The starting design is a 64-residue minibinder whose two helices lie against the ribosomal silencing factor RsfS from Planctomycetota.

Target sequence: MIRTRSKGDPAAVRAFAVELAQACTLDKCTNVTVSDLRGISQVCDYIIIASGTSDRQMKSVAQALEDHGKKTGQPPFRSDRDTGTTWIVVDFVDVVVHLFEPDQRAYYDLESLWADGIAVDVPAPVRA

Starting sequence: SKLLRALKLAMQWLQWYIEDAEEDIEEAEEEGDEEDLEELEDELEEAEEELEAYEKQYEEAKRQ

In silico complex, binder last:
Amino acid sequence: MIRTRSKGDPAAVRAFAVELAQACTLDKCTNVTVSDLRGISQVCDYIIIASGTSDRQMKSVAQALEDHGKKTGQPPFRSDRDTGTTWIVVDFVDVVVHLFEPDQRAYYDLESLWADGIAVDVPAPVRA
Amino acid sequence: SKLLRALKLAMQWLQWYIEDAEEDIEEAEEEGDEEDLEELEDELEEAEEELEAYEKQYEEAKRQ
Repeated sequence: MIRTRSKGDPAAVRAFAVELAQACTLDKCTNVTVSDLRGISQVCDYIIIASGTSDRQMKSVAQALEDHGKKTGQPPFRSDRDTGTTWIVVDFVDVVVHLFEPDQRAYYDLESLWADGIAVDVPAPVRA
Repeated sequence: SKLLRALKLAMQWLQWYIEDAEEDIEEAEEEGDEEDLEELEDELEEAEEELEAYEKQYEEAKRQ
């Protein structure tokens, strides 16, 4: 099935981004950030950047994000673009998650391109 | 420089996005789903514009 950009409720897209960031934290990612790029980027509304701990853990996180999206009616557009274990992109069209090995995150400094974005506050996740 | 490395990675991400969008356009054409096709084509154009903007920034940064 083909998935396209949402034209719907902006508050729902923001909530989804927060949920994904919380899922990253629950799955042991660190330094999880969410940037609001509305008005800056034409290809997404929110970008999430998170530091993983290992190749295996990052693949597990990517799978968990995909499962969350599927359960909430927002399956990923693409999820397996990586460069041999150090950078994984999970793309939900309106929200894009970049998972990095920490040294590669610092080396590429991709998040600096979006310094003009608005930081989104992410409440600590609550487990049942 | 860090700027050049960041731009290169952003361009790589957009290139993957464009490739995936082109695959979905192909699927929409095969299924005869004209509404999705029009939306995907608009999204592809927006991604190409953003990629071009990063490419311009990259060339400008190289000239520094």

The binder's first helix runs from a helical patch around target Tyr108 and Leu113, across strands bearing Trp87 and Phe100, to Phe77 and Arg78. Its second helix meets the target's N-terminal loop, the Ser41–Val43 loop and Trp114. All structures and binding effects described here are computed, not measured. Each design is compared with the parent sequence, the best obtained so far.

The first design, W16R, replaces a tryptophan resting on target Arg81, Thr83 and Trp87. In the computational screen, it is predicted to weaken binding and is dropped. No reliable pose emerges, so the tryptophan may help seat this version of the binder.

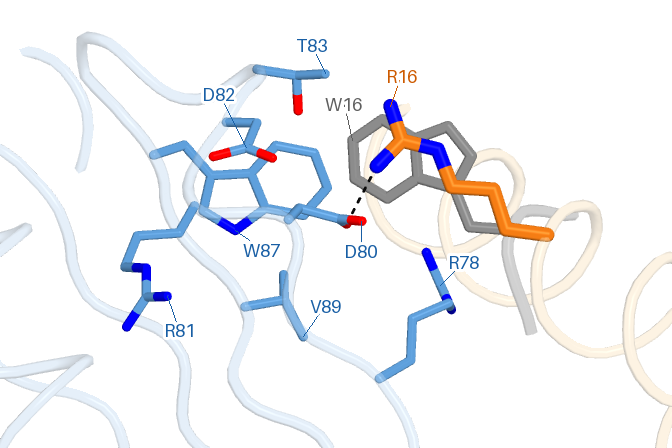
W16R near target Arg81, Thr83 and Trp87, with the old side chain gray, the new one orange and target residues blue. Throughout, dashed lines are the polar contacts of just the one model drawn; the text follows the consensus of the predictions, so the two can differ.

A6P+E39D alters an alanine touching target Tyr108 and Leu113 and a glutamate hydrogen-bonded to target Thr4. The predicted change in binding is an increase, and both mutations are kept. The proline lies against target Tyr108, Asp109 and Leu110, while the aspartate forms a salt bridge with target Lys7. Proline is often tolerated near the start of a helix, but either mutation could supply the gain.

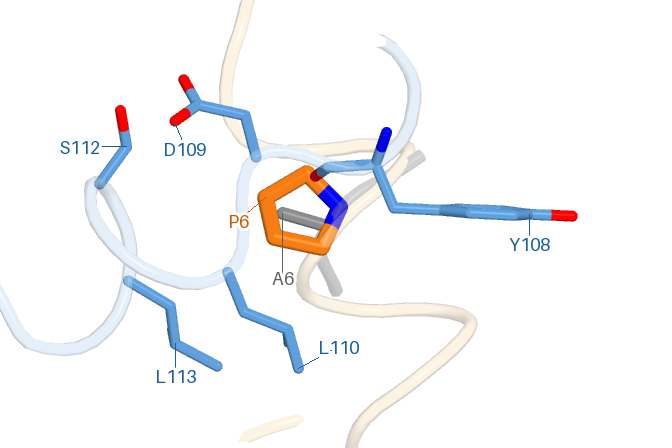
A6P with target Tyr108, Asp109 and Leu110.

Q12K+E43M+E49N changes residues that contact, respectively, target Trp87, Thr4 and Arg5, and Gln42. According to the prediction, this variant binds far better than the parent sequence, which it replaces. The lysine stays on Trp87, the asparagine has no lasting contact, and the methionine additionally reaches target Val93. Exchanging a carboxylate for a flexible nonpolar chain plausibly suits that spot, although its contribution is not isolated.

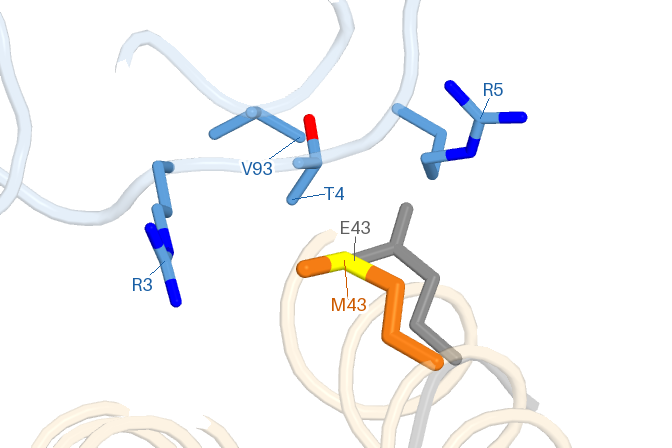
E43M with target Thr4, Arg5 and Val93.

L7F enlarges a leucine lying against target Leu113. The screen predicts weaker binding, so leucine stays. The ring still touches Leu113, but binder Leu3 and Pro6 lose contacts, suggesting that the added bulk unsettles this end of the helix.

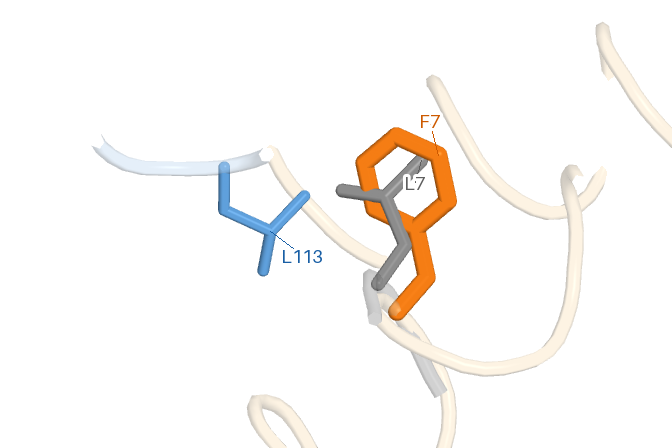
L7F beside target Leu113.

L9F substitutes the leucine nestled among target Trp87, Phe100, Tyr108 and Leu110. The computed effect is a large decrease in binding, and the mutation is discarded. Phenylalanine keeps those neighbours and adds target His98, but binder Trp13 parts from target Trp87. The pocket probably cannot take a ring without disturbing adjacent packing.

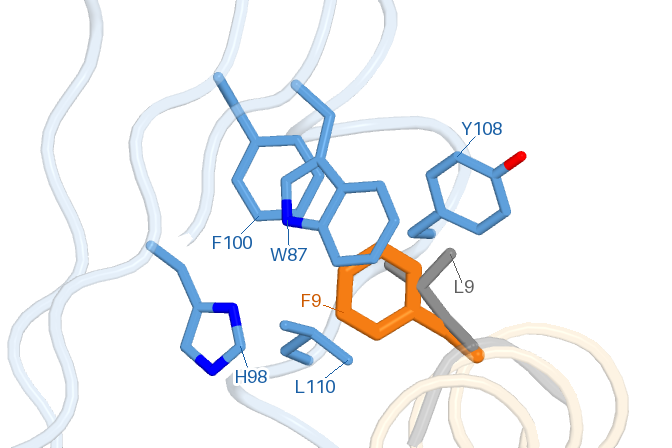
L9F among target Trp87, His98, Phe100, Tyr108 and Leu110.

K12R+D36A+E50F changes a lysine on target Trp87, an aspartate grazing target Ile2 and Thr4, and a glutamate hydrogen-bonded to target Ser41 and the Gln42 backbone. This variant is predicted to bind far worse than the parent sequence and is set aside. It cannot be placed with confidence. Phenylalanine's inability to make the glutamate's hydrogen bonds is a plausible cause, though the other mutations may contribute.

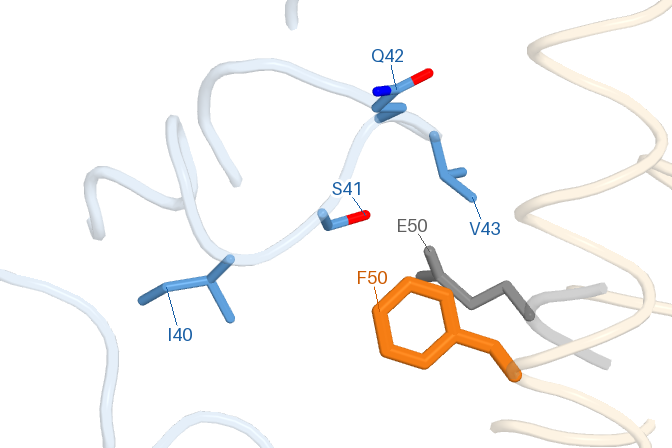
E50F with target Ser41, Gln42 and Val43.

D39H+A47M+Y54L replaces the aspartate paired with target Lys7, an alanine just reaching target Val43, and a tyrosine that rests on target Leu113 and hydrogen-bonds to Trp114. In the screen, it is predicted to weaken binding greatly, and the parent sequence stands. Neither histidine nor leucine holds a steady contact, and methionine only brushes the target, so polar anchors appear to be lost with little compensation.

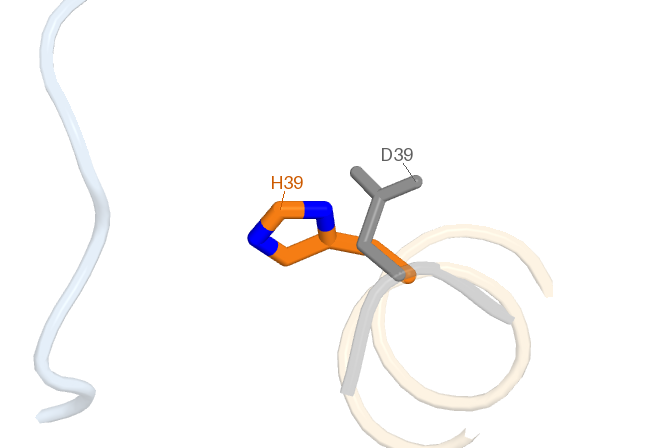
D39H, with the old binder laid onto the new pose and no target residue close enough to draw.

E23W+D24V+A28W alters a glutamate paired with target Arg78 and two residues near target Ile2. Predicted binding shows essentially no change, and the mutations are not adopted. Binder Trp23 lies on Arg78, while the valine and the other tryptophan meet Ile2. Added hydrophobic surface seems to offer no net benefit at this edge.

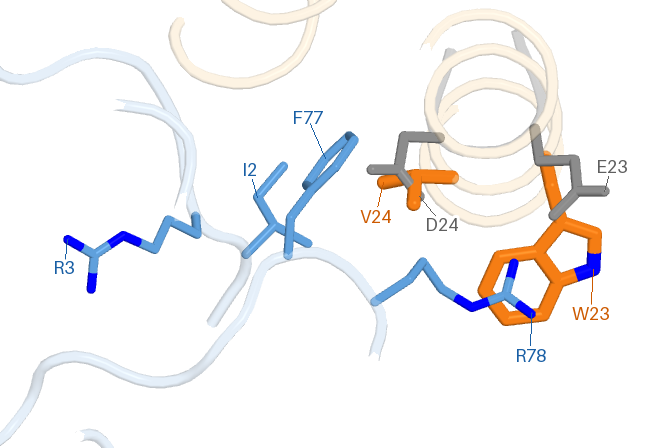
D24V and E23W with target Ile2, Arg3, Phe77 and Arg78.

W16R is now made in the current parent sequence, where the tryptophan still touches target Arg81, Thr83 and Trp87. According to the prediction, the variant binds better, and it is carried forward. The arginine has no stable partner, but binder Asp20 gains a backbone hydrogen bond, and Asp24 a salt bridge, with target Arg78. The contrast with the first design suggests that the intervening mutations hold the binder well enough for it to settle differently without the tryptophan.

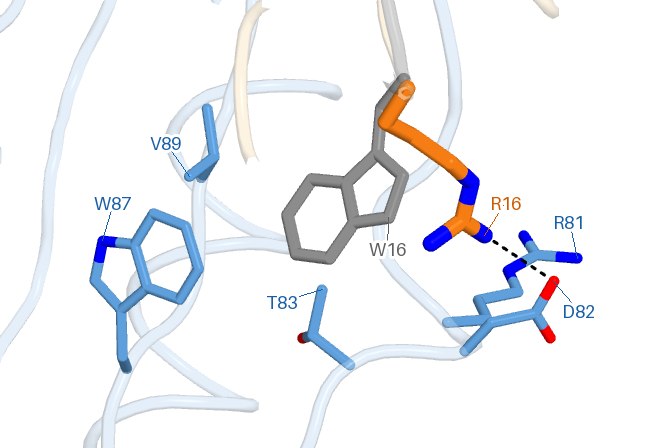
W16R near target Arg81, Thr83 and Trp87.

W13F replaces a tryptophan that contacts target Val43, Trp87, Val89 and Val96 and hydrogen-bonds to Asp91. The screen predicts roughly unchanged binding, so the parent sequence is retained. Phenylalanine gives up the hydrogen bond and Val43 but keeps the other neighbours, implying that a smaller aromatic ring suffices.

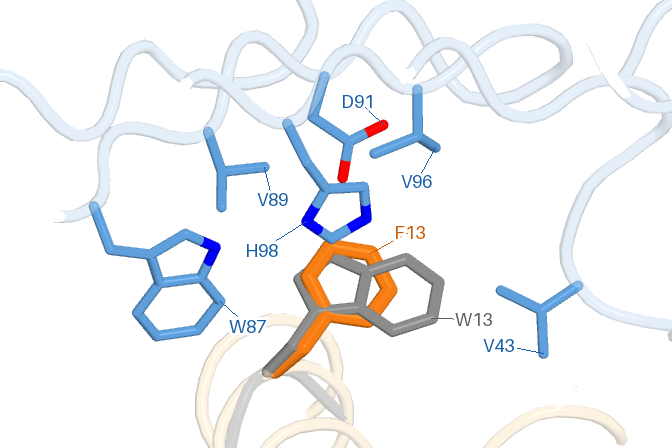
W13F with target Trp87, Val89, Asp91 and Val96.

L9I+W13F+Y17K combines that mutation with changes to the leucine in the target's Phe100 pocket and a tyrosine on target Val43 and Phe77. Computed binding falls sharply, and the design is dropped. The lysine forms a salt bridge with target Asp91, but the isoleucine misses Phe100, and binder Lys12 and Phe13 no longer reach target Trp87. As W13F alone is about neutral, suspicion falls on the β-branched isoleucine, the lysine or the combination.

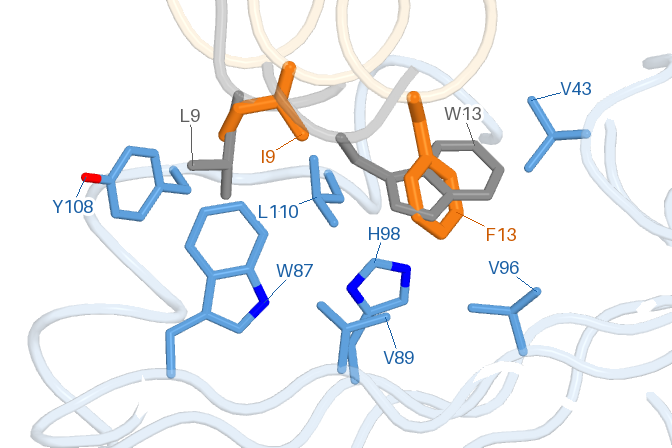
W13F and L9I with target Val43, Trp87, Val89, Tyr108 and Leu110.

K2I+Y54A changes a lysine with no regular contact and the tyrosine at target Leu113 and Trp114. The variant is expected to bind far worse than the parent sequence and is not kept. Neither new residue engages the target. Both designs lacking binder Tyr54 thus fare poorly, which points to its ring and hydroxyl, although neither changes it alone.

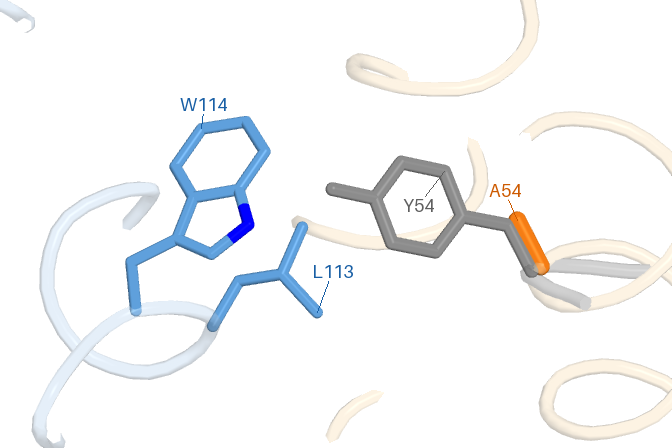
Y54A with target Leu113 and Trp114.

P6S+D39E+E46D alters the proline on the target's Tyr108–Leu113 patch, the aspartate paired with target Lys7 and a glutamate against target Gln42. The screen predicts much weaker binding, leaving the parent sequence in place. Serine hydrogen-bonds to the target backbone at Tyr108 and Asp109, and binder Asp46 stays on Gln42, but the proline's packing and the Lys7 bridge disappear. The new bonds apparently cannot offset those losses.

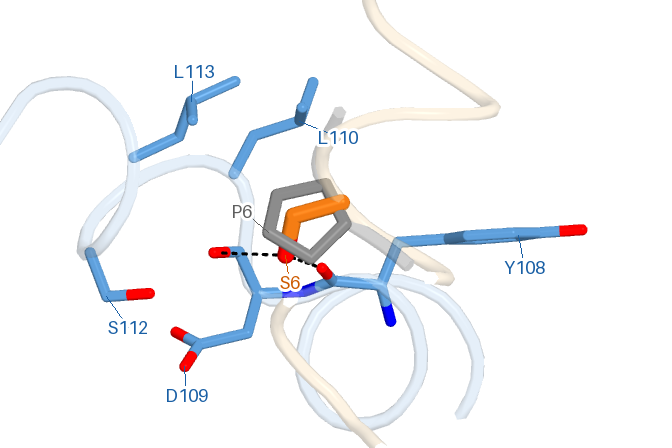
P6S with target Tyr108, Asp109, Leu110 and Leu113.

K2L+M43S+E46T replaces the unengaged lysine, the methionine among target Thr4, Arg5, Phe77 and Val93, and the glutamate at target Gln42. The predicted result is a large decrease in binding, and the design is discarded. Leucine finds no partner and threonine retains Gln42, whereas serine merely skims target Arg3 and Thr4. Loss of the methionine's nonpolar reach is the likeliest explanation.

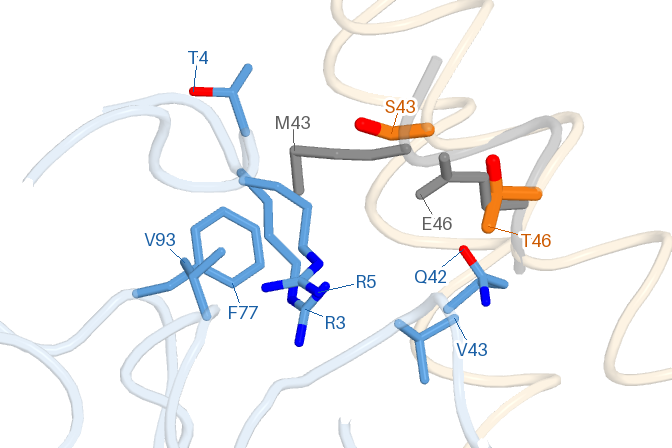
M43S and E46T with target Thr4, Arg5, Gln42, Phe77 and Val93.

E27F+E35R+A47M changes a glutamate on target Ile2 and residues in marginal contact with target Lys7 and Val43. According to the prediction, it binds far worse than the parent sequence, which is retained. Phenylalanine and arginine make no lasting contact, methionine meets target Arg3, and binder Leu14 and Tyr17 leave target Val43. Crowding by the methionine or repulsion between the arginine and Lys7 could be responsible.

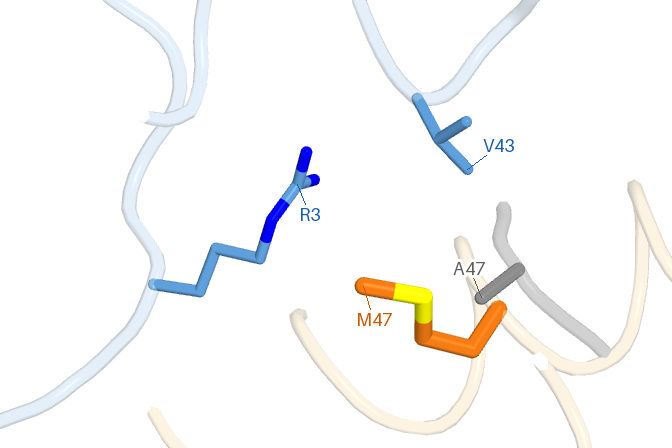
A47M with target Arg3 and Val43.

W13F+Y17K+E46A alters the tryptophan bonded to target Asp91, the tyrosine on target Val43 and Phe77, and the glutamate at target Gln42. In the screen, it is predicted to strengthen binding and becomes the parent sequence. Phenylalanine sits on target Trp87, Val89 and Val96, and alanine still touches Gln42. Lysine preserves the tyrosine's contacts and forms a salt bridge with Asp91, perhaps more than replacing the tryptophan's hydrogen bond. This makes L9I the likelier liability in L9I+W13F+Y17K, though the designs also differ at position 46.

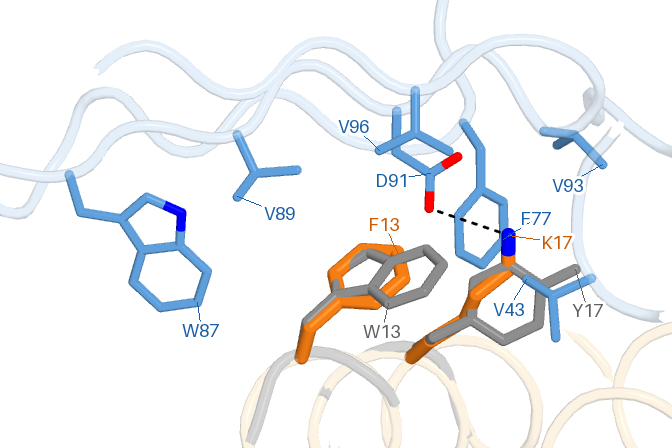
W13F and Y17K with target Val43, Phe77, Trp87 and Asp91.

K8S+E59A changes two residues without persistent target contacts. Computed binding is about the same, and neither mutation is adopted. Serine only grazes target Tyr108 and alanine stays unengaged, consistent with peripheral roles.

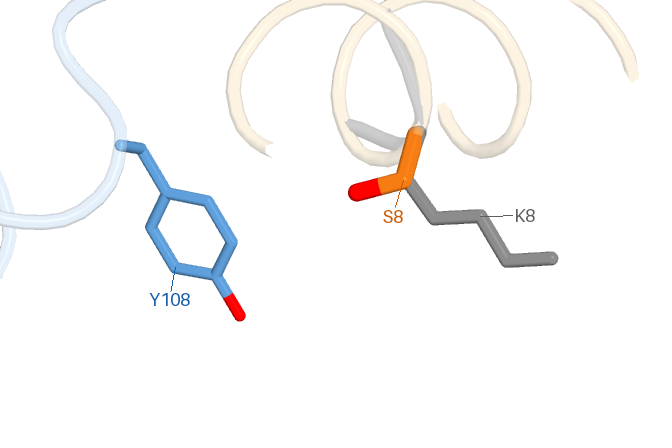
K8S beside target Tyr108.

The best design overall is A6P+Q12K+W13F+W16R+Y17K+E39D+E43M+E46A+E49N. It has a confidently modelled interface and is predicted to bind far better than the starting design.

Final sequence: SKLLRPLKLAMKFLQRKIEDAEEDIEEAEEEGDEEDLEDLEDMLEAAENELEAYEKQYEEAKRQ

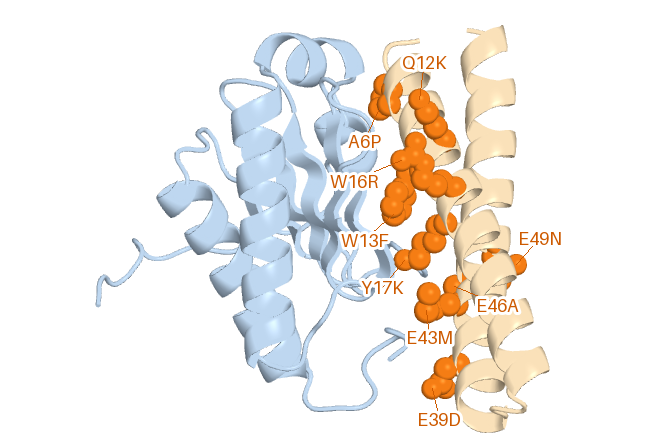
The final complex, with the target pale blue, the binder pale orange and side chains that differ from the start as orange spheres.

Against RsfS, the predictions favor a first helix with closely fitted nonpolar side chains: Pro6 and Leu7 on the target's helical patch, Leu9 in the pocket lined by target Trp87 and Phe100, and an aromatic residue at position 13. On the second helix they favor a long nonpolar chain, Met43, reaching target Phe77 and Val93. Polar partners surround this core, with binder Lys17 facing target Asp91, binder Asp20 and Asp24 facing Arg78, binder Asp39 facing Lys7, binder Glu50 on the Ser41 loop and binder Tyr54 at Trp114. Many of these preferences are inferred from combined mutations.

The predictions disfavor phenylalanine at binder positions 7 and 9, as well as designs that shorten Met43, enlarge Ala47 or remove Glu50 or Tyr54. Extra hydrophobic bulk near target Ile2 brings no predicted gain. Arginine at binder position 16 is favored only in the later background, so a mutation is best judged in the sequence that will carry it.